Designing a nanobody against a PadR family regulator

The target is a bacterial transcriptional regulator of the PadR family, a group of DNA-binding proteins.

Its sequence is: MLNKELVAASSTPLILSILAEGESYGYEIIQRISELSEEEISWSEGMLYPVLHRLEKEELVTSEWRLMDSGRKRKYYRLNKKGVSALQEEKHQWGIVNNTLNRLWKGSYA

The binder is a 113-residue nanobody that starts as: EVQLVESGGGVVQPGGSLRLSCVASRIDVSSYYMAWYRQTPGNQRDWLATISSSGNLRYADSVKGRFTVSRDNAKNTVYLQMNSLRPEDTALYYCRDGPDDYWGQGTLVTVSS

Backbone model:
């Protein structure tokens, strides 16, 4: 389980990365993150939807209601072009942190 | 500006096959997911199939096993191979780049005996 601060920091790049693979809806996003993390990341709807709403307000994602074959409506989110740019920046920033930490963790005296 | 041009529609008998093409300009079809939709009059567009940038494929249940999406990066083109066509597959077919807000004119498929 990730601590609270790391969950908060990682939520944006994780959500944007999921949406870069295709449109999705809230429950599917939660399931996909849990699967990819081997259940180490277990988001609630109460955590997810505030982040989705913020991303939509920042114009990084857009949403639309769709009528499913079952007759039920479901709100789908998709990454827009501004969101694509934001994701590339997230990848860059996380790459810097990851590379720095890896150098230190590999930095046993040789 | 992005342009997506669908083609390959036509009139076909039930049980027949068609291959639709979606040629893109000003975007790389391999950079983001690409998807196919269809629309009948008076209804919203229905999602059919998605090919992700990594090549993962997803299909709607109504077309799984009959339709196949693929991509040719050298031609900047996405395809929809439609087999075992049925009258209910009659629709206007569209492709879409994931981040793009654009819907083109589509290509009409008519399945009738």
């Amino acid at each position: 389980m990730l601590n609270k601060e790391l969950v908060a920091a990682s939520s944006t790049p994780l959500i944007l990365s999921i949406l870069a693979e295709g449109e999705s809806y809230g429950y599917e996003i939660i399931q996909r993150i849990s699967e990819l993390s081997e259940e180490e990341i277990s988001w609630s709807e109460g955590m997810l939807y505030p982040v989705l709403h913020r991303l939509e307000k920042e114009e990084l994602v857009t949403s639309e209601w769709r009528l499913m074959d079952s007759g039920r409506k479901r709100k789908y989110y998709r990454l827009n072009k501004k969101g694509v740019s934001a994701l590339q920046e997230e990848k860059h920033q996380w790459g810097i942190v990851n590379n720095t930490l890896n150098r230190l963790w590999k930095g046993s005296y040789a | 500006e992005v342009q997506l041009v669908e083609s390959g529609g036509g009139v076909v008998q039930p049980g027949g096959s068609l291959r639709l093409s979606c040629v893109a300009s000003r975007i790389d079809v391999s950079s983001y997911y690409m998807a196919w939709y269809r629309q009948t009059p008076g209804n919203q567009r229905d999602w059919l199939a998605t090919i992700s940038s990594s090549g993962n494929l997803r299909y709607a249940d109504s077309v799984k096993g009959r339709f196949t999406v693929s991509r040719d990066n050298a031609k900047n083109t996405v395809y929809l191979q439609m087999n075992s066509l049925r009258p209910e597959d009659t629709a206007l077919y569209y492709c879409r780049d994931g981040p793009d807000d654009y819907w083109g004119q589509g290509t009409l498929v008519t399945v009738s005996s």

The target's site combines helical residues (Leu19, Ala20, Glu21, Lys81, Val84, Leu87), strand residues (Glu64, Arg66, Leu67, Arg78, Leu79) and loop residues (Gly22, Glu23, Asn80). Numbering runs sequentially along each chain, without an antibody scheme. None of these binders has been made or tested, so every structure and binding effect is a prediction.

All swaps are in the binder, mostly in its three binding loops, CDR1 to CDR3. Each design is built on and compared with the parent sequence, meaning the best one so far.

What happens if we change tyrosine 32 to histidine and tyrosine 33 to tryptophan in CDR1, serine 53 to methionine in CDR2, and proline 99 to isoleucine in CDR3? Predicted binding is stronger, and this becomes the parent sequence. Trp33 keeps the tyrosine's packing on the target's Glu21, Gly22 and Glu23, extends it to Ala20 and Arg78, and hydrogen bonds to the Leu19 backbone. Position 53, previously without a steady partner, now packs on the target's Ala20 and Val84 and forms a backbone hydrogen bond with Ala20.

Ile99 retains proline's contacts and also reaches the target's Leu79. His32 loses touch with the target's Val84, and the binder's Arg58 loses a salt bridge to Glu28. Added nonpolar contact plausibly outweighs these losses, though no single swap can take the credit.

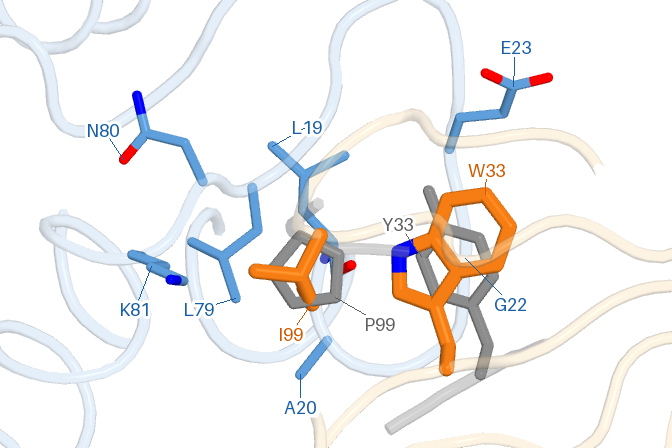
Tyrosine 33 to tryptophan and proline 99 to isoleucine, with old side chains gray, new ones orange, and target residues including Leu19, Ala20 and Leu79 blue. Here and below, any dashes link polar atoms that lie close in one sampled model; the text goes by what most predictions agree on, which may be fewer bonds.

How about serine 52 to tyrosine in CDR2, with glycine 98 to serine in CDR3? The pair is predicted to impair binding. Residue 52 trades a hydrogen bond to the target's Glu21 for one to Glu23, while Ser98 keeps the backbone bond to Arg78. The pose shifts, bringing the binder's framework against the target's Glu64 and Arg66 but breaking the bonds from Trp33 to Leu19 and Met53 to Ala20. The larger side chains may not fit the original arrangement.

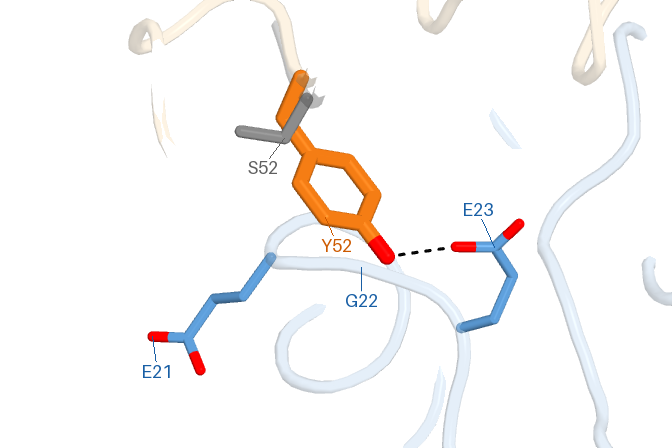
Serine 52 to tyrosine near the target's Glu21, Gly22 and Glu23, with the old binder overlaid on the new pose.

Suppose we change arginine 58 to tryptophan in CDR2, plus glycine 98 to serine, aspartate 100 to asparagine and aspartate 101 to asparagine in CDR3? Computed binding goes down sharply, and no reliable pose emerges. In the parent, Arg58 bonds to the target's Glu21 backbone, and the aspartates form salt bridges with Lys81 and Arg78, respectively. Neutral amides cannot preserve those charge pairs, which is one possible cause.

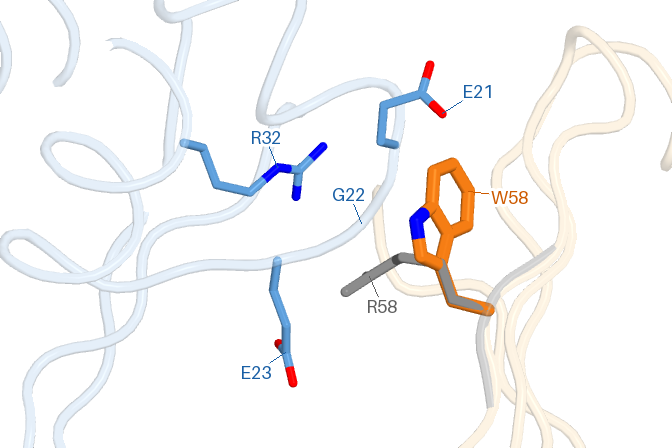
Arginine 58 to tryptophan on the parent's pose, near the target's Glu21 and Arg32.

And arginine 58 to histidine, with aspartate 100 to isoleucine? The calculation strongly favors this design, our new parent sequence. His58 hydrogen bonds to the target's Glu21 and removes a positive charge that sat near the target's Arg32, probably easing repulsion. The binder's Asn56 now packs on Glu21 too. Ile100 replaces the salt bridge to the target's Lys81 with packing, which lysine's long hydrocarbon stem allows. That salt bridge therefore appears dispensable.

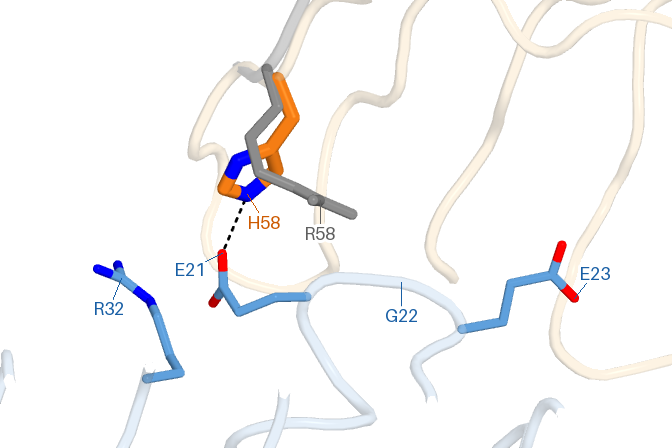
Arginine 58 to histidine beside the target's Glu21, Gly22, Glu23 and Arg32.

What follows from serine 54 to tyrosine in CDR2 and isoleucine 99 to valine? Predicted binding is weaker. Tyr54 rests on the target's Ala20 and Glu21 but gives up serine's hydrogen bond to Glu21. Valine, one carbon shorter than isoleucine, no longer reaches the target's Leu79, and the binder's Trp33 loses its packing on Arg78. Any of these losses could contribute.

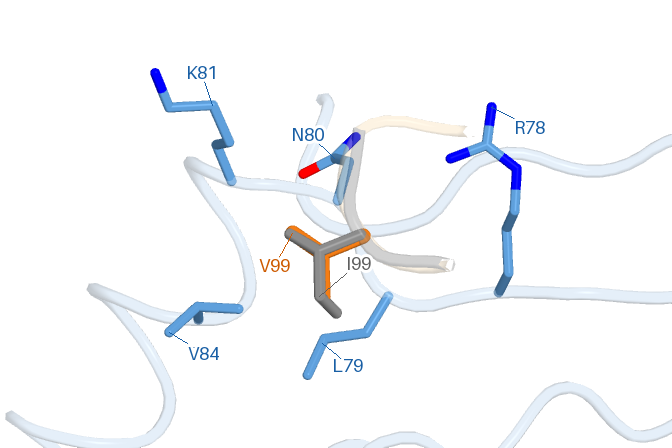
Isoleucine 99 to valine among the target's Arg78, Leu79, Asn80, Lys81 and Val84.

Where do tryptophan 33 to phenylalanine and aspartate 101 to alanine leave us? They are predicted to destabilize the complex severely, leaving its geometry uncertain. Phenylalanine lacks the ring NH that can donate a hydrogen bond to the target's Leu19 backbone, and alanine cannot form the salt bridge to Arg78. Relieving aspartate's proximity to the target's Glu64 apparently does not compensate.

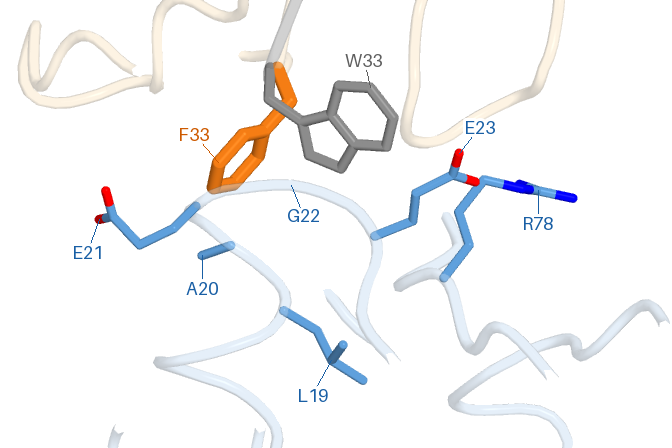
Tryptophan 33 to phenylalanine on the parent's pose, near the target's Leu19 through Glu23 and Arg78.

What about serine 52 to phenylalanine together with serine 54 to tyrosine? Predicted binding is far weaker, and the binder cannot be placed with confidence. Both serines hydrogen bond to the target's Glu21 in the parent. Two large rings probably crowd this part of CDR2 while removing those bonds.

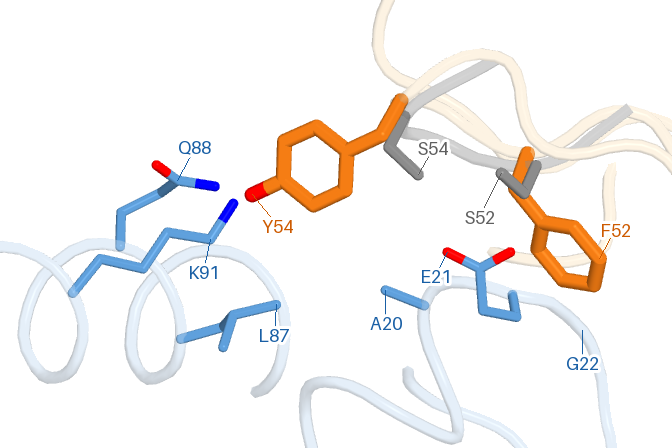
Serine 52 to phenylalanine and serine 54 to tyrosine on the parent's pose, near the target's Ala20, Glu21 and Leu87.

How does a design fare with serine 54 to asparagine, asparagine 56 to lysine and histidine 58 to glutamate in CDR2, plus aspartate 101 to proline? It is heavily disfavored by the calculation and has no dependable pose. All three original CDR2 residues hydrogen bond to the target's Glu21, which a glutamate at 58 might instead repel. Proline also removes the charge that pairs with the target's Arg78.

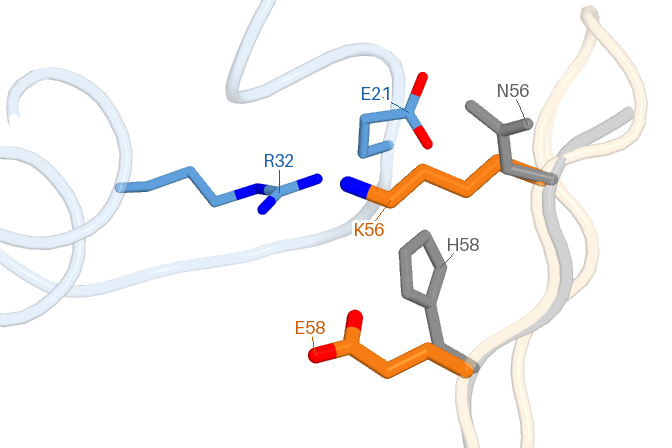
Histidine 58 to glutamate and asparagine 56 to lysine on the parent's pose, near the target's Glu21 and Arg32.

What if serine 52 to alanine accompanies three CDR3 swaps, arginine 96 to threonine, glycine 98 to phenylalanine and isoleucine 99 to tyrosine? Computed binding falls steeply, with no trustworthy structure. Alanine drops a hydrogen bond to the target's Glu21, and threonine cannot keep Arg96's salt bridge to Glu23. The rings arrive where the binder's backbone bonds to the target's Arg78, and may obstruct that close approach.

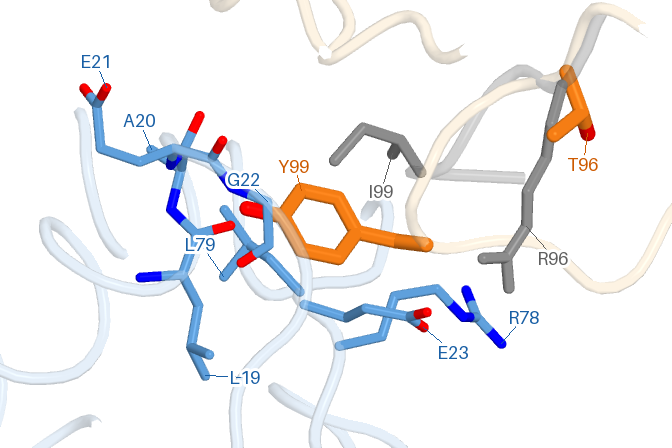
Isoleucine 99 to tyrosine and arginine 96 to threonine on the parent's pose, near the target's Glu23, Arg78 and Leu79.

What do arginine 96 to proline and glycine 98 to serine do? They are predicted to impair binding greatly, and the pose is unresolved. Arg96 sits near the target's positive Arg66 and Arg78, but removing it also sacrifices the Glu23 salt bridge. Proline and serine both restrict the backbone, so CDR3 may also change shape.

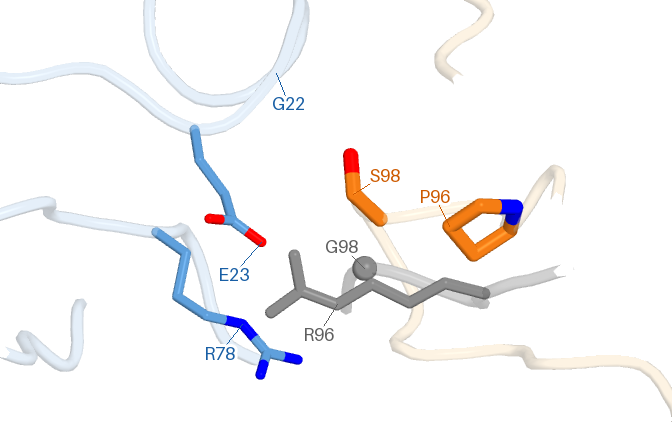
Arginine 96 to proline and glycine 98 to serine near the target's Gly22, Glu23 and Arg78.

And if we change serine 52 to glycine and asparagine 56 to arginine? Computed binding goes up, and both swaps join the parent sequence. Each position loses a hydrogen bond to the target's Glu21 and now only grazes the surface, so their own contacts do not explain the gain. However, the binder's Trp33 regains packing on Ala20 and Glu21, and Ser54 adds a backbone bond to Glu21. Glycine may let its neighbors settle closer.

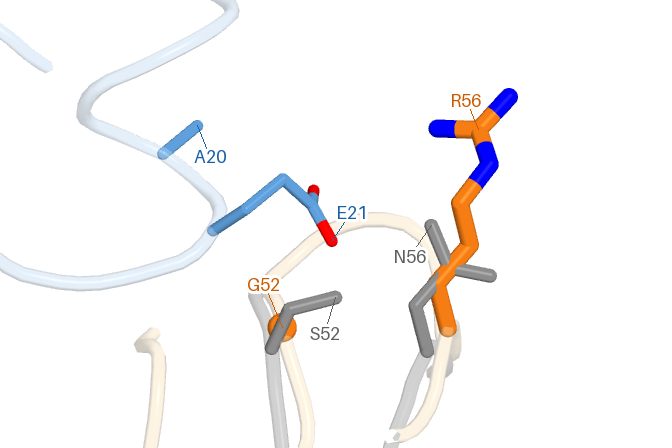
Serine 52 to glycine and asparagine 56 to arginine beside the target's Ala20 and Glu21.

What comes of threonine 50 to serine, serine 54 to threonine and arginine 56 to phenylalanine in CDR2, with isoleucine 100 to valine? Predicted binding is much weaker. Yet Thr54 keeps both bonds to the target's Glu21, Val100 still packs on Lys81, and positions 50 and 56 remain marginal contacts. The contacts leave this drop unexplained.

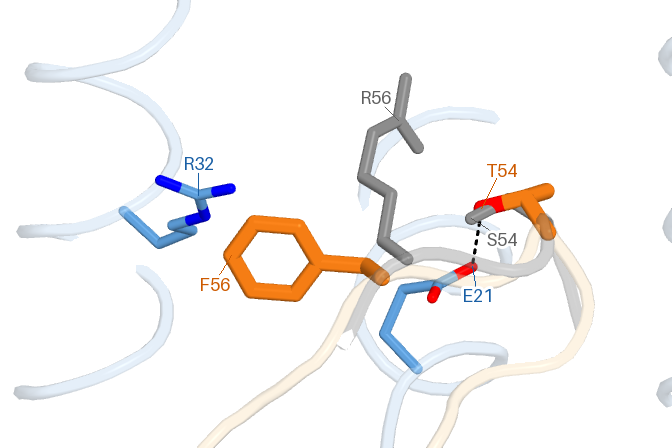
Serine 54 to threonine and arginine 56 to phenylalanine near the target's Glu21 and Arg32.

How do serine 54 to asparagine and glycine 98 to leucine compare? The calculation strongly disfavors them and settles on no clear pose. The parent's Ser54 holds the target's Glu21 through side chain and backbone, while Gly98 bonds to Arg78. Added bulk could disturb either arrangement.

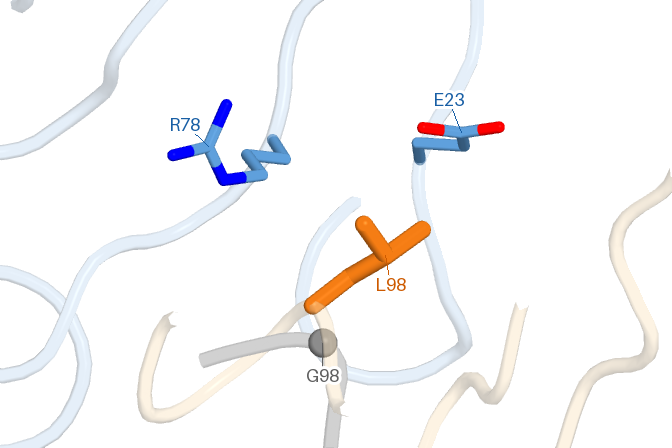
Glycine 98 to leucine beside the target's Glu23 and Arg78.

What of methionine 53 to glutamine with glycine 98 to tyrosine? The complex is predicted to be greatly destabilized, and its structure is uncertain. Glutamine puts a polar amide where methionine covers the target's nonpolar Ala20 and Val84. Tyrosine may separately crowd the backbone bond to the target's Arg78.

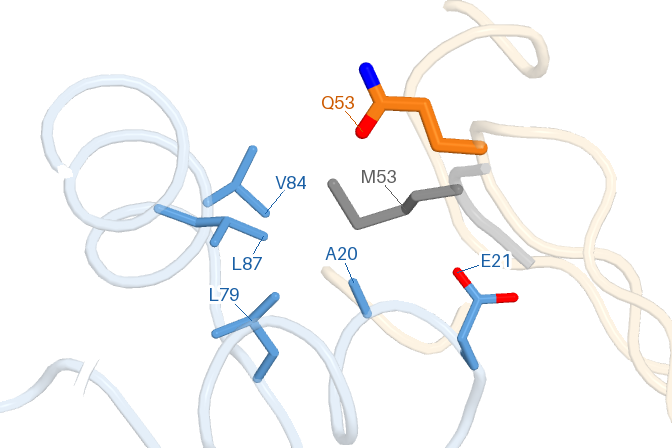
Methionine 53 to glutamine on the parent's pose, near the target's Ala20, Val84 and Leu87.

Suppose we combine serine 31 to valine in CDR1 with serine 54 to threonine, glycine 98 to leucine and aspartate 101 to serine? Computed binding drops a long way, without a credible pose. The parent's Ser31 only brushes the target's Val84, and Thr54 has already proved able to bond to Glu21. Suspicion falls more on the CDR3 swaps, both at contacts with the target's Arg78.

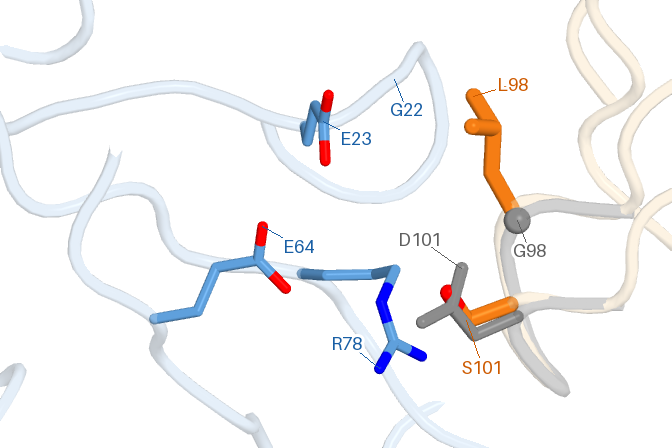
Glycine 98 to leucine and aspartate 101 to serine on the parent's pose, near the target's Glu23, Glu64 and Arg78.

What happens with tryptophan 33 to histidine and histidine 58 to tyrosine? Predicted binding weakens markedly, and the placement is unreliable. Histidine can donate a hydrogen bond, but its small ring probably cannot span the target's Leu19 through Glu23 and Arg78 as tryptophan does. The longer tyrosine may miss the bond that His58 makes to Glu21.

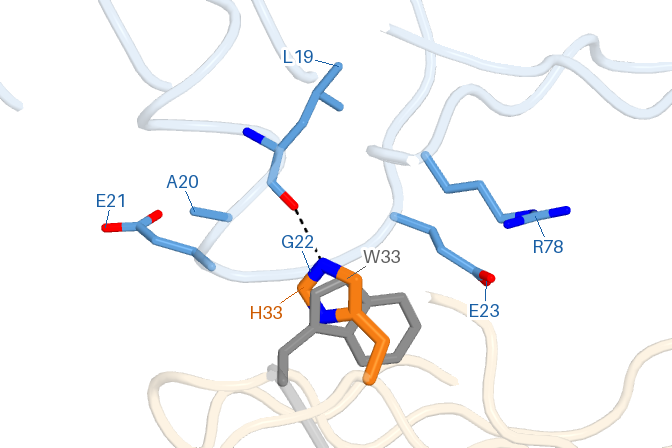
Tryptophan 33 to histidine beside the target's Leu19 through Glu23 and Arg78.

How about serine 31 to tyrosine and glycine 98 to serine? This design is strongly disfavored, with no convincing pose. Position 31 has only a faint contact with the target's Val84 to lose, though a ring could clash there. Even a small side chain at 98 may strain the loop beside the target's Arg78.

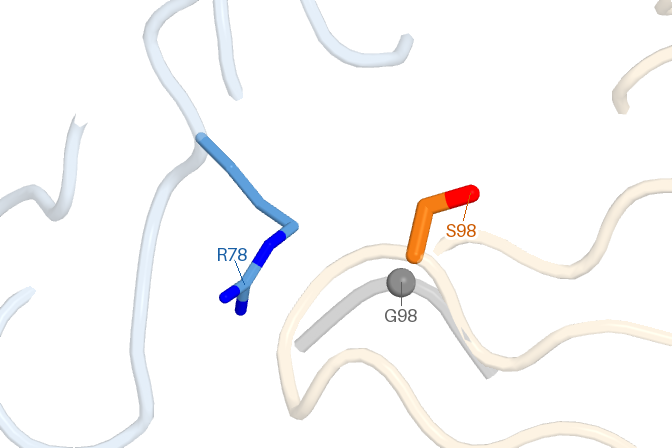
Glycine 98 to serine on the parent's pose, beside the target's Arg78.

And glycine 52 to isoleucine with isoleucine 100 to phenylalanine? They are predicted to impair binding severely, leaving the pose in doubt. A branched side chain at 52 could push CDR2 away from the target's Ala20 and Glu21, and a flat ring at 100 may fit Lys81 less well.

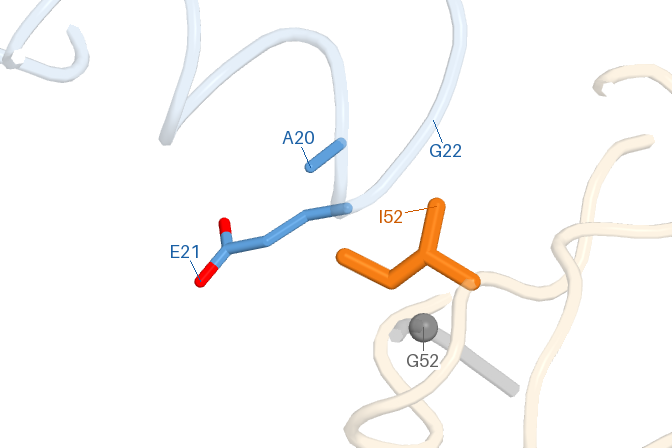
Glycine 52 to isoleucine near the target's Ala20, Glu21 and Gly22.

The best design overall is the one that introduced Gly52 and Arg56, and it also carries His32, Trp33, Met53, His58, Ile99 and Ile100. Its interface is modelled with confidence, and its predicted binding is far stronger than at the start.

Its sequence is: EVQLVESGGGVVQPGGSLRLSCVASRIDVSSHWMAWYRQTPGNQRDWLATIGMSGRLHYADSVKGRFTVSRDNAKNTVYLQMNSLRPEDTALYYCRDGIIDYWGQGTLVTVSS

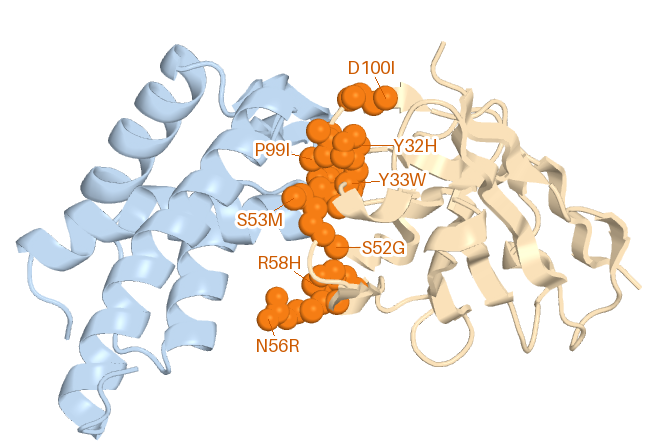
The final complex, with the target pale blue, the binder pale orange and side chains that differ from the start as orange spheres.

What, then, does this target want? Along its Leu19 to Glu23 stretch, the predictions favor a broad, hydrogen-bonding tryptophan at binder position 33, with Ser54 and His58 as compact partners for Glu21 and glycine leaving room at 52. They favor nonpolar side chains at 53, 99 and 100, covering the target's Ala20, Val84, Leu79 and Lys81 between them. CDR3 holds the target's Arg78 through the backbones of Gly98 and Ile99 and the charge of Asp101, while the binder's Arg96 pairs with Glu23. In the framework, Gln44 keeps its bond to the target's Leu67 backbone.

The predictions disfavor designs with bulk at 52 or 54, a smaller ring at 33, any of the tried replacements for Gly98, or loss of the charge at 96 or 101. Every swap came with others, so these preferences are inferences from recurring patterns.